Client: The target is a bacterial aromatic amino acid beta-eliminating lyase/threonine aldolase domain-containing protein.

Target sequence: MLRKHGAEGLRNRLRRDLANAQWLKQQVDAEAHWERVAPVPLQTVCVRYHPPGMSTEQANQHMQNWVQRINESGKAYLTPAMLKQRWMVRVSIGSLLTEREDVTAVWELMKSEARR

Starting binder: SDEEPLEEIVEYLKELFEESYPDFVKAFFDEDDGVTEDNASDEDWDEAEEAWEQFEEDMDNYIEALREEFLNQ

In silico complex, binder last:
Amino acid sequence: MLRKHGAEGLRNRLRRDLANAQWLKQQVDAEAHWERVAPVPLQTVCVRYHPPGMSTEQANQHMQNWVQRINESGKAYLTPAMLKQRWMVRVSIGSLLTEREDVTAVWELMKSEARR
Amino acid sequence: SDEEPLEEIVEYLKELFEESYPDFVKAFFDEDDGVTEDNASDEDWDEAEEAWEQFEEDMDNYIEALREEFLNQ
Repeated sequence: MLRKHGAEGLRNRLRRDLANAQWLKQQVDAEAHWERVAPVPLQTVCVRYHPPGMSTEQANQHMQNWVQRINESGKAYLTPAMLKQRWMVRVSIGSLLTEREDVTAVWELMKSEARR
Repeated sequence: SDEEPLEEIVEYLKELFEESYPDFVKAFFDEDDGVTEDNASDEDWDEAEEAWEQFEEDMDNYIEALREEFLNQ
């Protein structure tokens, strides 16, 4: 049995990662001024922060600023994307973000930095 | 073989991702400007496909992480 018992471990990791992604999707969907910009079939949640009173260009620059602060801190890495002239970030679960508490901490960090 | 369970998981992930393609593409059309699957231009499709490819890269990176973990067990 070369590595067959590890397959259940991988399935459990997959179930955990997908559940955490669905949880984050629900948090984003419930939070004012945040938008989940794509379906979440796997482990990546794509989001944008656009509060009232900002133009698209202002929201893009604001996101670039707070996302850069998070990425430079080393606490997480949020993958930038530009889709339809709207700047957004892809939050991928299953590498640095493995447990619910990790995902929760990053979501709280995103909210606090985005309000600055 | 010892890699068969890993390859089954990878194939399942790829199927889940590929099955989401219509919903992904539609998410990137500008519904507020009236762009739908029925009237989308070649440029609208190209932008949606570019977005899809970015998510495909995310899936590929996740699969690579699973492979590394499996091989290190």

Consultant: Every structure and binding change discussed here is a computational prediction, not a measurement.

Client: Is the binder mutation L66S an upgrade?

Consultant: No, a large predicted downgrade. L66, in the binder's second helix, rests against target L10 and R13. With serine, the binder cannot be placed reliably, which suggests that this patch needs a larger, nonpolar side chain. The starting design remains the current lead.

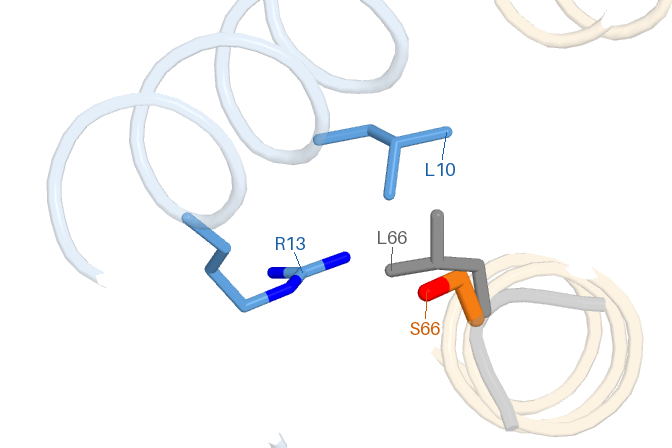
L66S is shown with the old side chain in gray, the new in orange, and target L10 and R13 in blue. Only one of the repeated predictions is pictured each time, with dashes for its possible hydrogen bonds; the description keeps to bonds found in a majority of the models.

Client: Can you tell me whether D58K improves or worsens binding?

Consultant: The prediction is that it worsens it. Binder D58 forms a salt bridge with target R90 and a backbone hydrogen bond with target Q43. Lysine trades these for a hydrogen bond to target T79 and puts a positive charge beside R90, probably repelling it. Binder Q54 and F55 also lose that arginine.

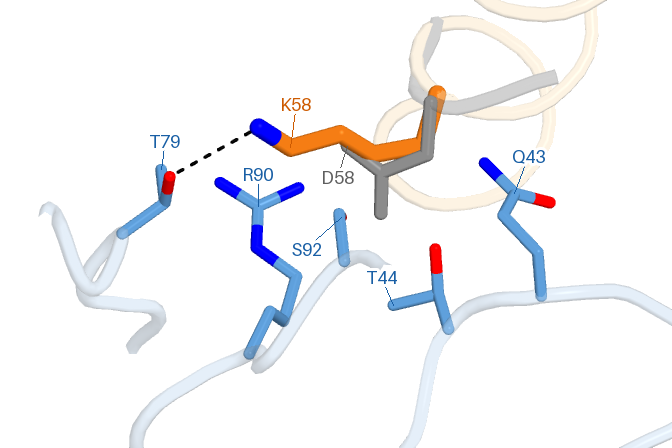
D58K is shown among target Q43, T79 and R90.

Client: Relative to the current lead, is A51V+M59D+E69M a tighter or a looser binder?

Consultant: Much looser, as modelled. Along the second helix, V51 gains contact with target L83, M69 gives up the salt bridge to target R13, and D59 sets a charge against nonpolar target L42. That mismatch is a plausible culprit, but the mutations are not tested separately.

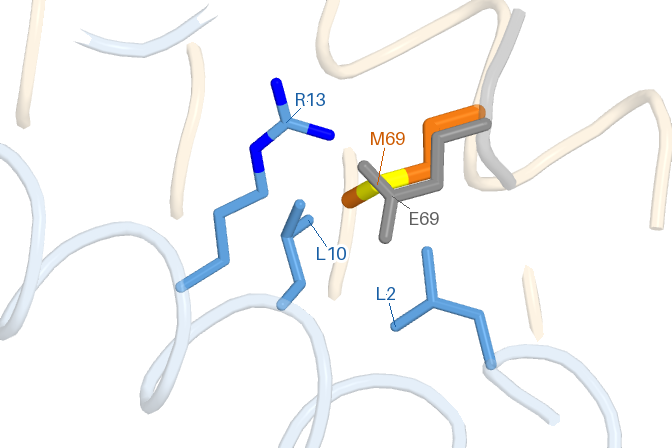
E69M is shown near target L2, L10 and R13.

Client: Is A27Y an upgrade?

Consultant: No, more of a predicted sidegrade. In the first helix, A27 touches target A38. Tyrosine also reaches target V37 and P39 and hydrogen-bonds to target R36, but binder F24 loses target A38 and P41. The gains and losses may cancel, and alanine stays.

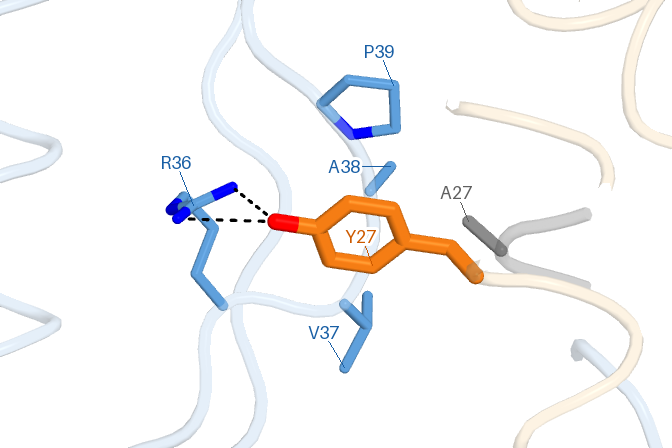
A27Y is shown beside target R36, V37, A38 and P39.

Client: Does Q73W improve or worsen binding?

Consultant: Neither; it looks neutral in the prediction. The binder's terminal glutamine only grazes target G6, and tryptophan only grazes target R3, apparently burying too little to matter. It is not kept.

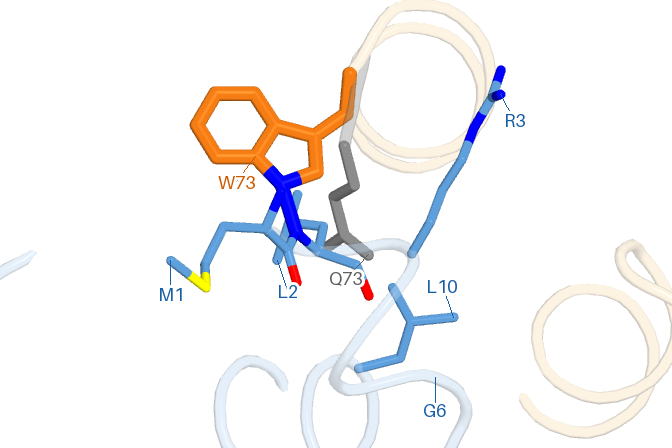
Q73W is shown near target R3 and G6.

Client: Is the M59L variant tighter or looser than the current lead?

Consultant: Tighter, by prediction, so it becomes the current lead. Both side chains lie against target L42, but leucine is less flexible and may settle there at a lower cost. Elsewhere, binder Q54 nestles against target R90 and binder Y62 reaches target G94, while binder I9 loses target R11.

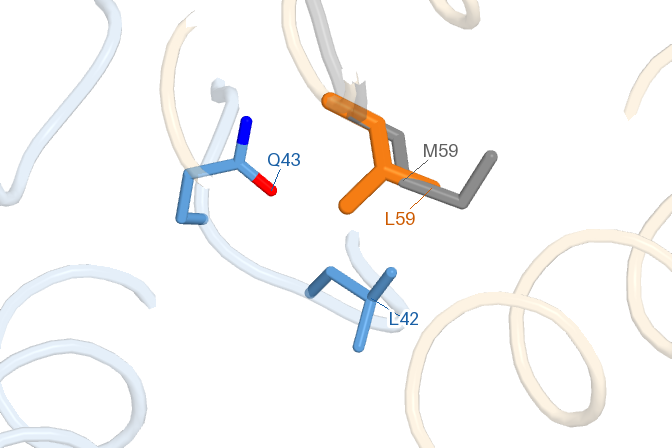
M59L is shown beside target L42 and Q43.

Client: Is P5A+Q54A+F55L an upgrade?

Consultant: No, a large computed downgrade. Binder position 5 still touches target A7, but A54 loses glutamine's hydrogen bonding to target R90. F55 fits against target A38, T44, C46 and R90, a surface that leucine hardly reaches. The losses around R90 probably matter most, though this step cannot apportion the blame.

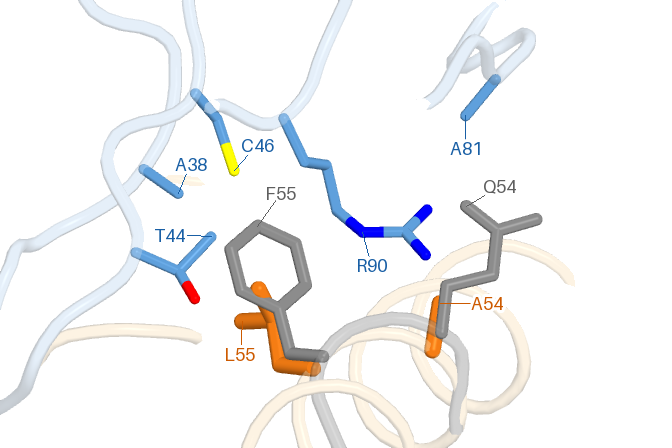
Q54A+F55L is shown with target A38, T44, C46 and R90.

Client: Can you tell me whether E31L+A65S+E69D improves or worsens binding?

Consultant: It improves predicted binding, and all three mutations join the current lead. E31, ending the first helix, has no stable partner, whereas leucine contacts target V37, L83, K84, R86 and M88, with a backbone hydrogen bond to R86. Neighboring binder D32 gains a salt bridge to target K84. S65 hydrogen-bonds to target R13, which alanine only brushes, and D69 preserves the salt bridge there. The new nonpolar contact is an appealing explanation, but no mutation earns the credit alone.

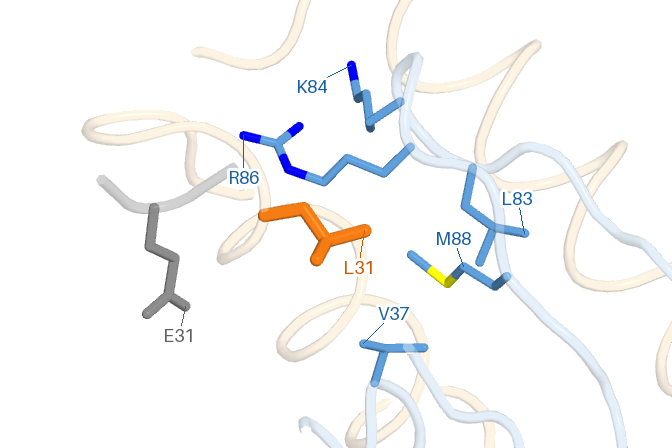
E31L is shown among target V37, L83, K84, R86 and M88, with the old binder overlaid on the new pose.

Client: Relative to the current lead, is L66D tighter or looser?

Consultant: It is expected to be far looser. Leucine's contacts with target L10 and R13 give way to no dependable binding arrangement. Aspartate could in principle pair with the arginine, but as with serine, losing the nonpolar bulk seems decisive.

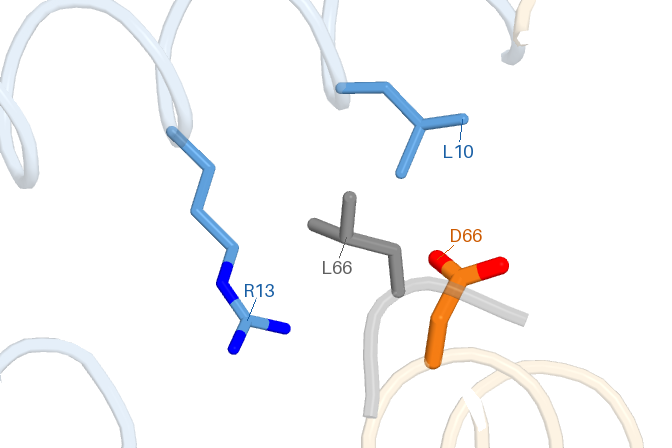
L66D is shown near target L10 and R13, with the variant overlaid on the earlier pose.

Client: Is F24W an upgrade?

Consultant: No, a predicted downgrade. F24, in the first helix, covers target A38 and P39. Tryptophan retains only P39, and binder D23 loses its own contact with that proline. The double ring may be too broad to sit well here.

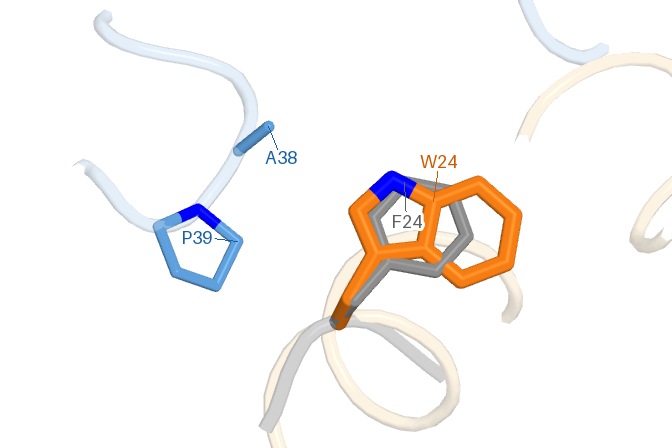
F24W is shown beside target A38 and P39.

Client: Does D32N improve or worsen binding?

Consultant: It sharply worsens modelled binding. D32, in the loop between the binder's helices, forms salt bridges with target K84 and R86. Asparagine still touches K84 but makes neither bridge, and binder D58 loses its hydrogen bond to target Q43. Since the size hardly changes, the missing charge is the likely cause.

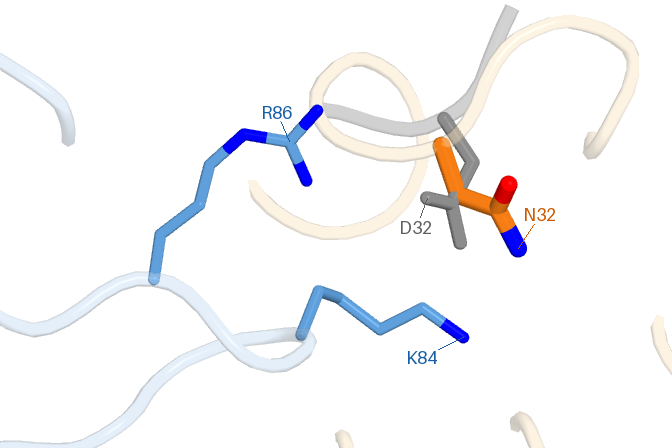
D32N is shown with target K84 and R86.

Client: Is P5V tighter or looser than the current lead?

Consultant: Neither; predicted affinity is about the same, and proline stays. Early in the first helix, P5 touches target A7. Valine adds target R11, but binder F24 and F70 lose target A38 and G6, respectively, perhaps offsetting the gain.

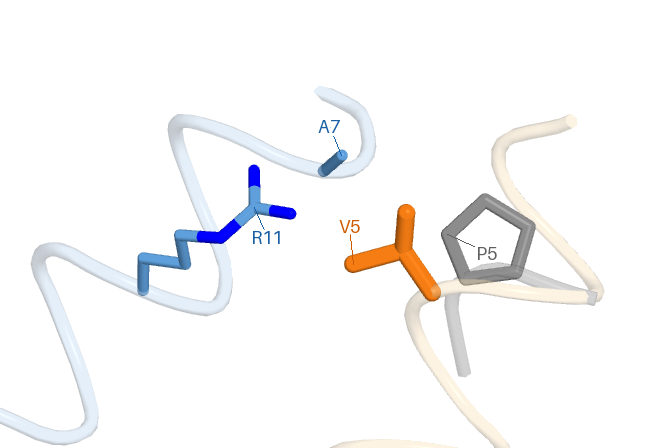
P5V is shown near target A7 and R11.

Client: Is F55L on its own an upgrade?

Consultant: No, a computed downgrade. In the current lead, the ring meets target A38, C46 and R90, while leucine reaches only target T44. Binder D23 and F24 lose contacts too. A broad aromatic face seems to span this site better, and may suit arginine's flat, charged end.

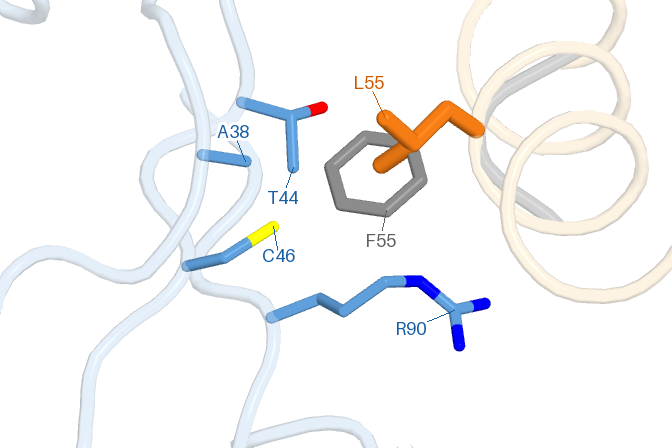
F55L is shown among target A38, T44, C46 and R90.

Client: Can you tell me whether L16F+F70I+Q73D improves or worsens binding?

Consultant: Neither; the prediction looks neutral, and none is kept. Binder position 16 switches from target L42 to P41, position 70 retains target L10 but loses G6, and position 73 lets go of target K4. The whole binder shifts, apparently exchanging contacts for others of similar worth.

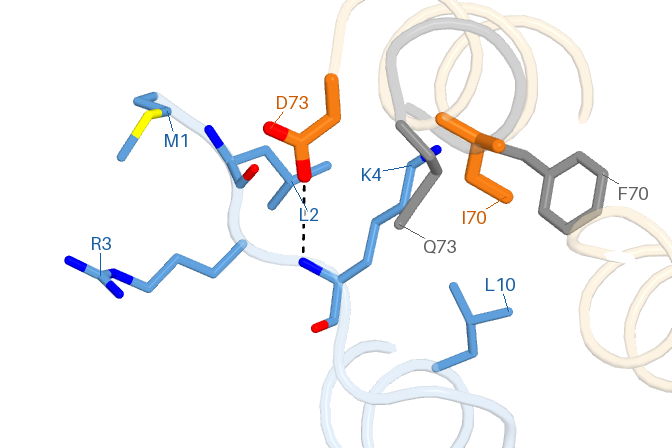
F70I+Q73D is shown near target K4 and L10, with the old binder overlaid on the new pose.

Client: Is the S65P variant a tighter or a looser binder?

Consultant: Looser, as modelled. Serine's hydrogen bonding to target R13 disappears, and binder L6 and F70 both lose target L10. Proline lacks the backbone NH that helical hydrogen bonding needs, so it may distort the second helix.

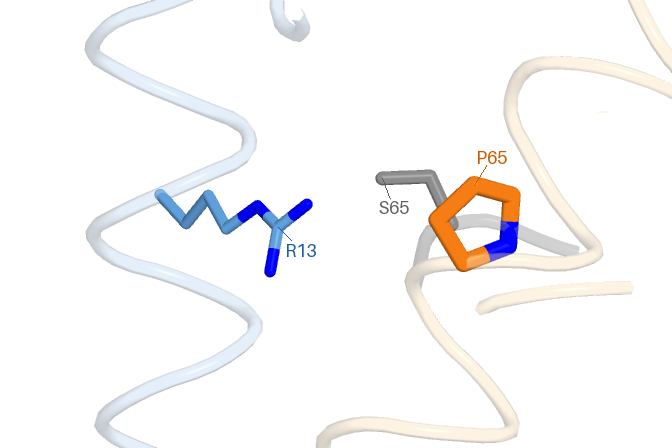
S65P is shown beside target R13.

Client: Is L59E an upgrade?

Consultant: No, a predicted downgrade. Glutamate still lies against target L42, but a nonpolar neighbor cannot replace the water a carboxylate sheds, which probably explains the penalty. Binder D58 also loses its hydrogen bond to target Q43.

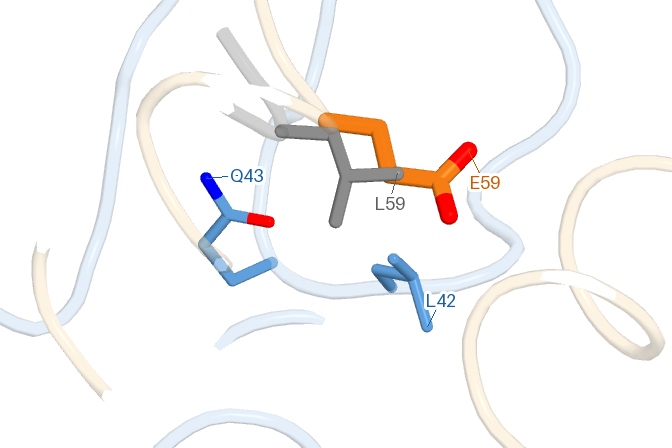
L59E is shown next to target L42 and Q43.

Client: Does D69A improve or worsen binding?

Consultant: Neither; computed binding is about level, and aspartate stays. Alanine gives up the salt bridge to target R13, and binder S65 loses a hydrogen bond to the same residue. These polar links seem to contribute little, perhaps because water competes for them.

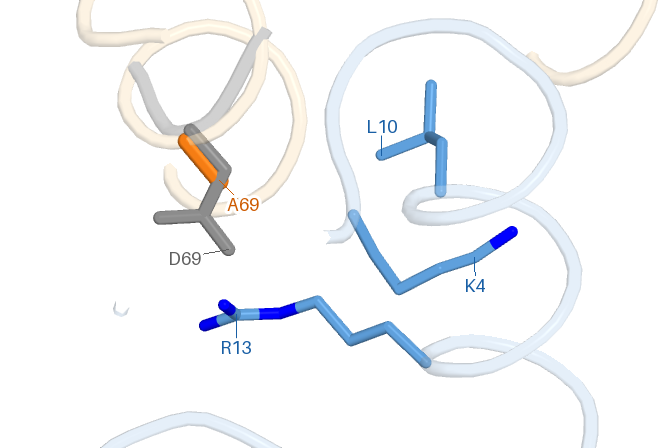
D69A is shown near target K4, L10 and R13.

Client: Relative to the current lead, is F70Y tighter or looser?

Consultant: Neither; expected affinity roughly matches, so phenylalanine remains. Late in the second helix, either ring covers target G6 and L10, and the added hydroxyl finds no evident partner.

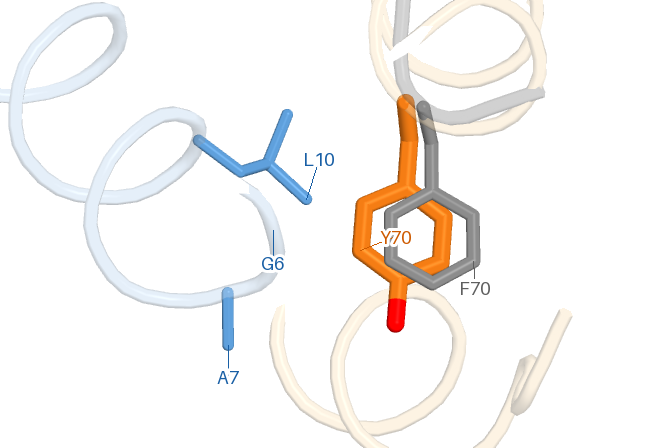
F70Y is shown with target G6, A7 and L10.

Client: Is F24Y an upgrade?

Consultant: Yes, a predicted upgrade, and it joins the current lead. Tyrosine keeps target A38 and P39 and extends to P41, although binder F28 loses target K84. No new hydrogen bond appears, so the benefit may come from extra reach without tryptophan's width.

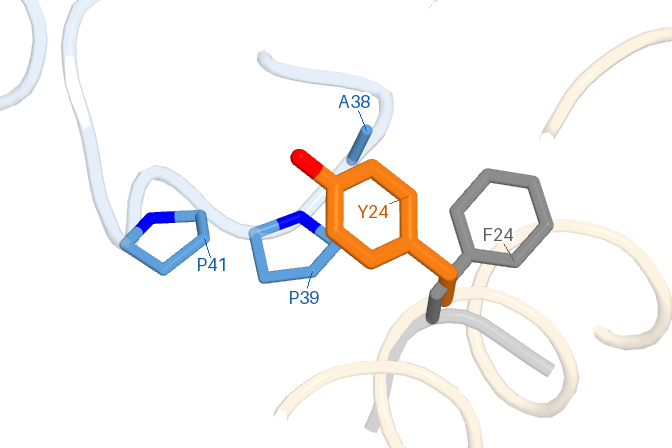
F24Y is shown beside target A38, P39 and P41.

Client: Which design is best overall?

Consultant: The one carrying F24Y+E31L+M59L+A65S+E69D. It is predicted to bind far better than the start, with a confidently modelled interface.

Final binder: SDEEPLEEIVEYLKELFEESYPDYVKAFFDLDDGVTEDNASDEDWDEAEEAWEQFEEDLDNYIESLREDFLNQ

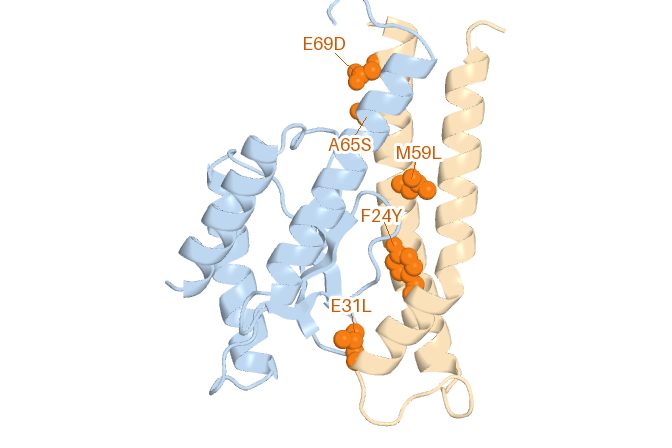
The final complex is shown with the target in pale blue, the binder in pale orange, and side chains that differ from the start as orange spheres.

Client: What does this target want from a binder?

Consultant: The predictions favor nonpolar contacts flanked by well-placed acids. On the binder, that means leucine at 66 by target L10 and R13, leucine at 59 against target L42, phenylalanine at 55 by target C46 and R90, and tyrosine at 24 along target A38, P39 and P41. Aspartate is favored at 32 for target K84 and R86, and at 58 for target R90. Leucine at 31 looks useful near target V37 and L83, though it is never tested alone. Binder positions 5, 27, 69, 70 and 73 appear more tolerant.

The predictions argue against small polar or acidic residues at 66, acids at 59, lysine at 58, removing the charge at 32, shrinking 55 to leucine, tryptophan at 24 and proline at 65.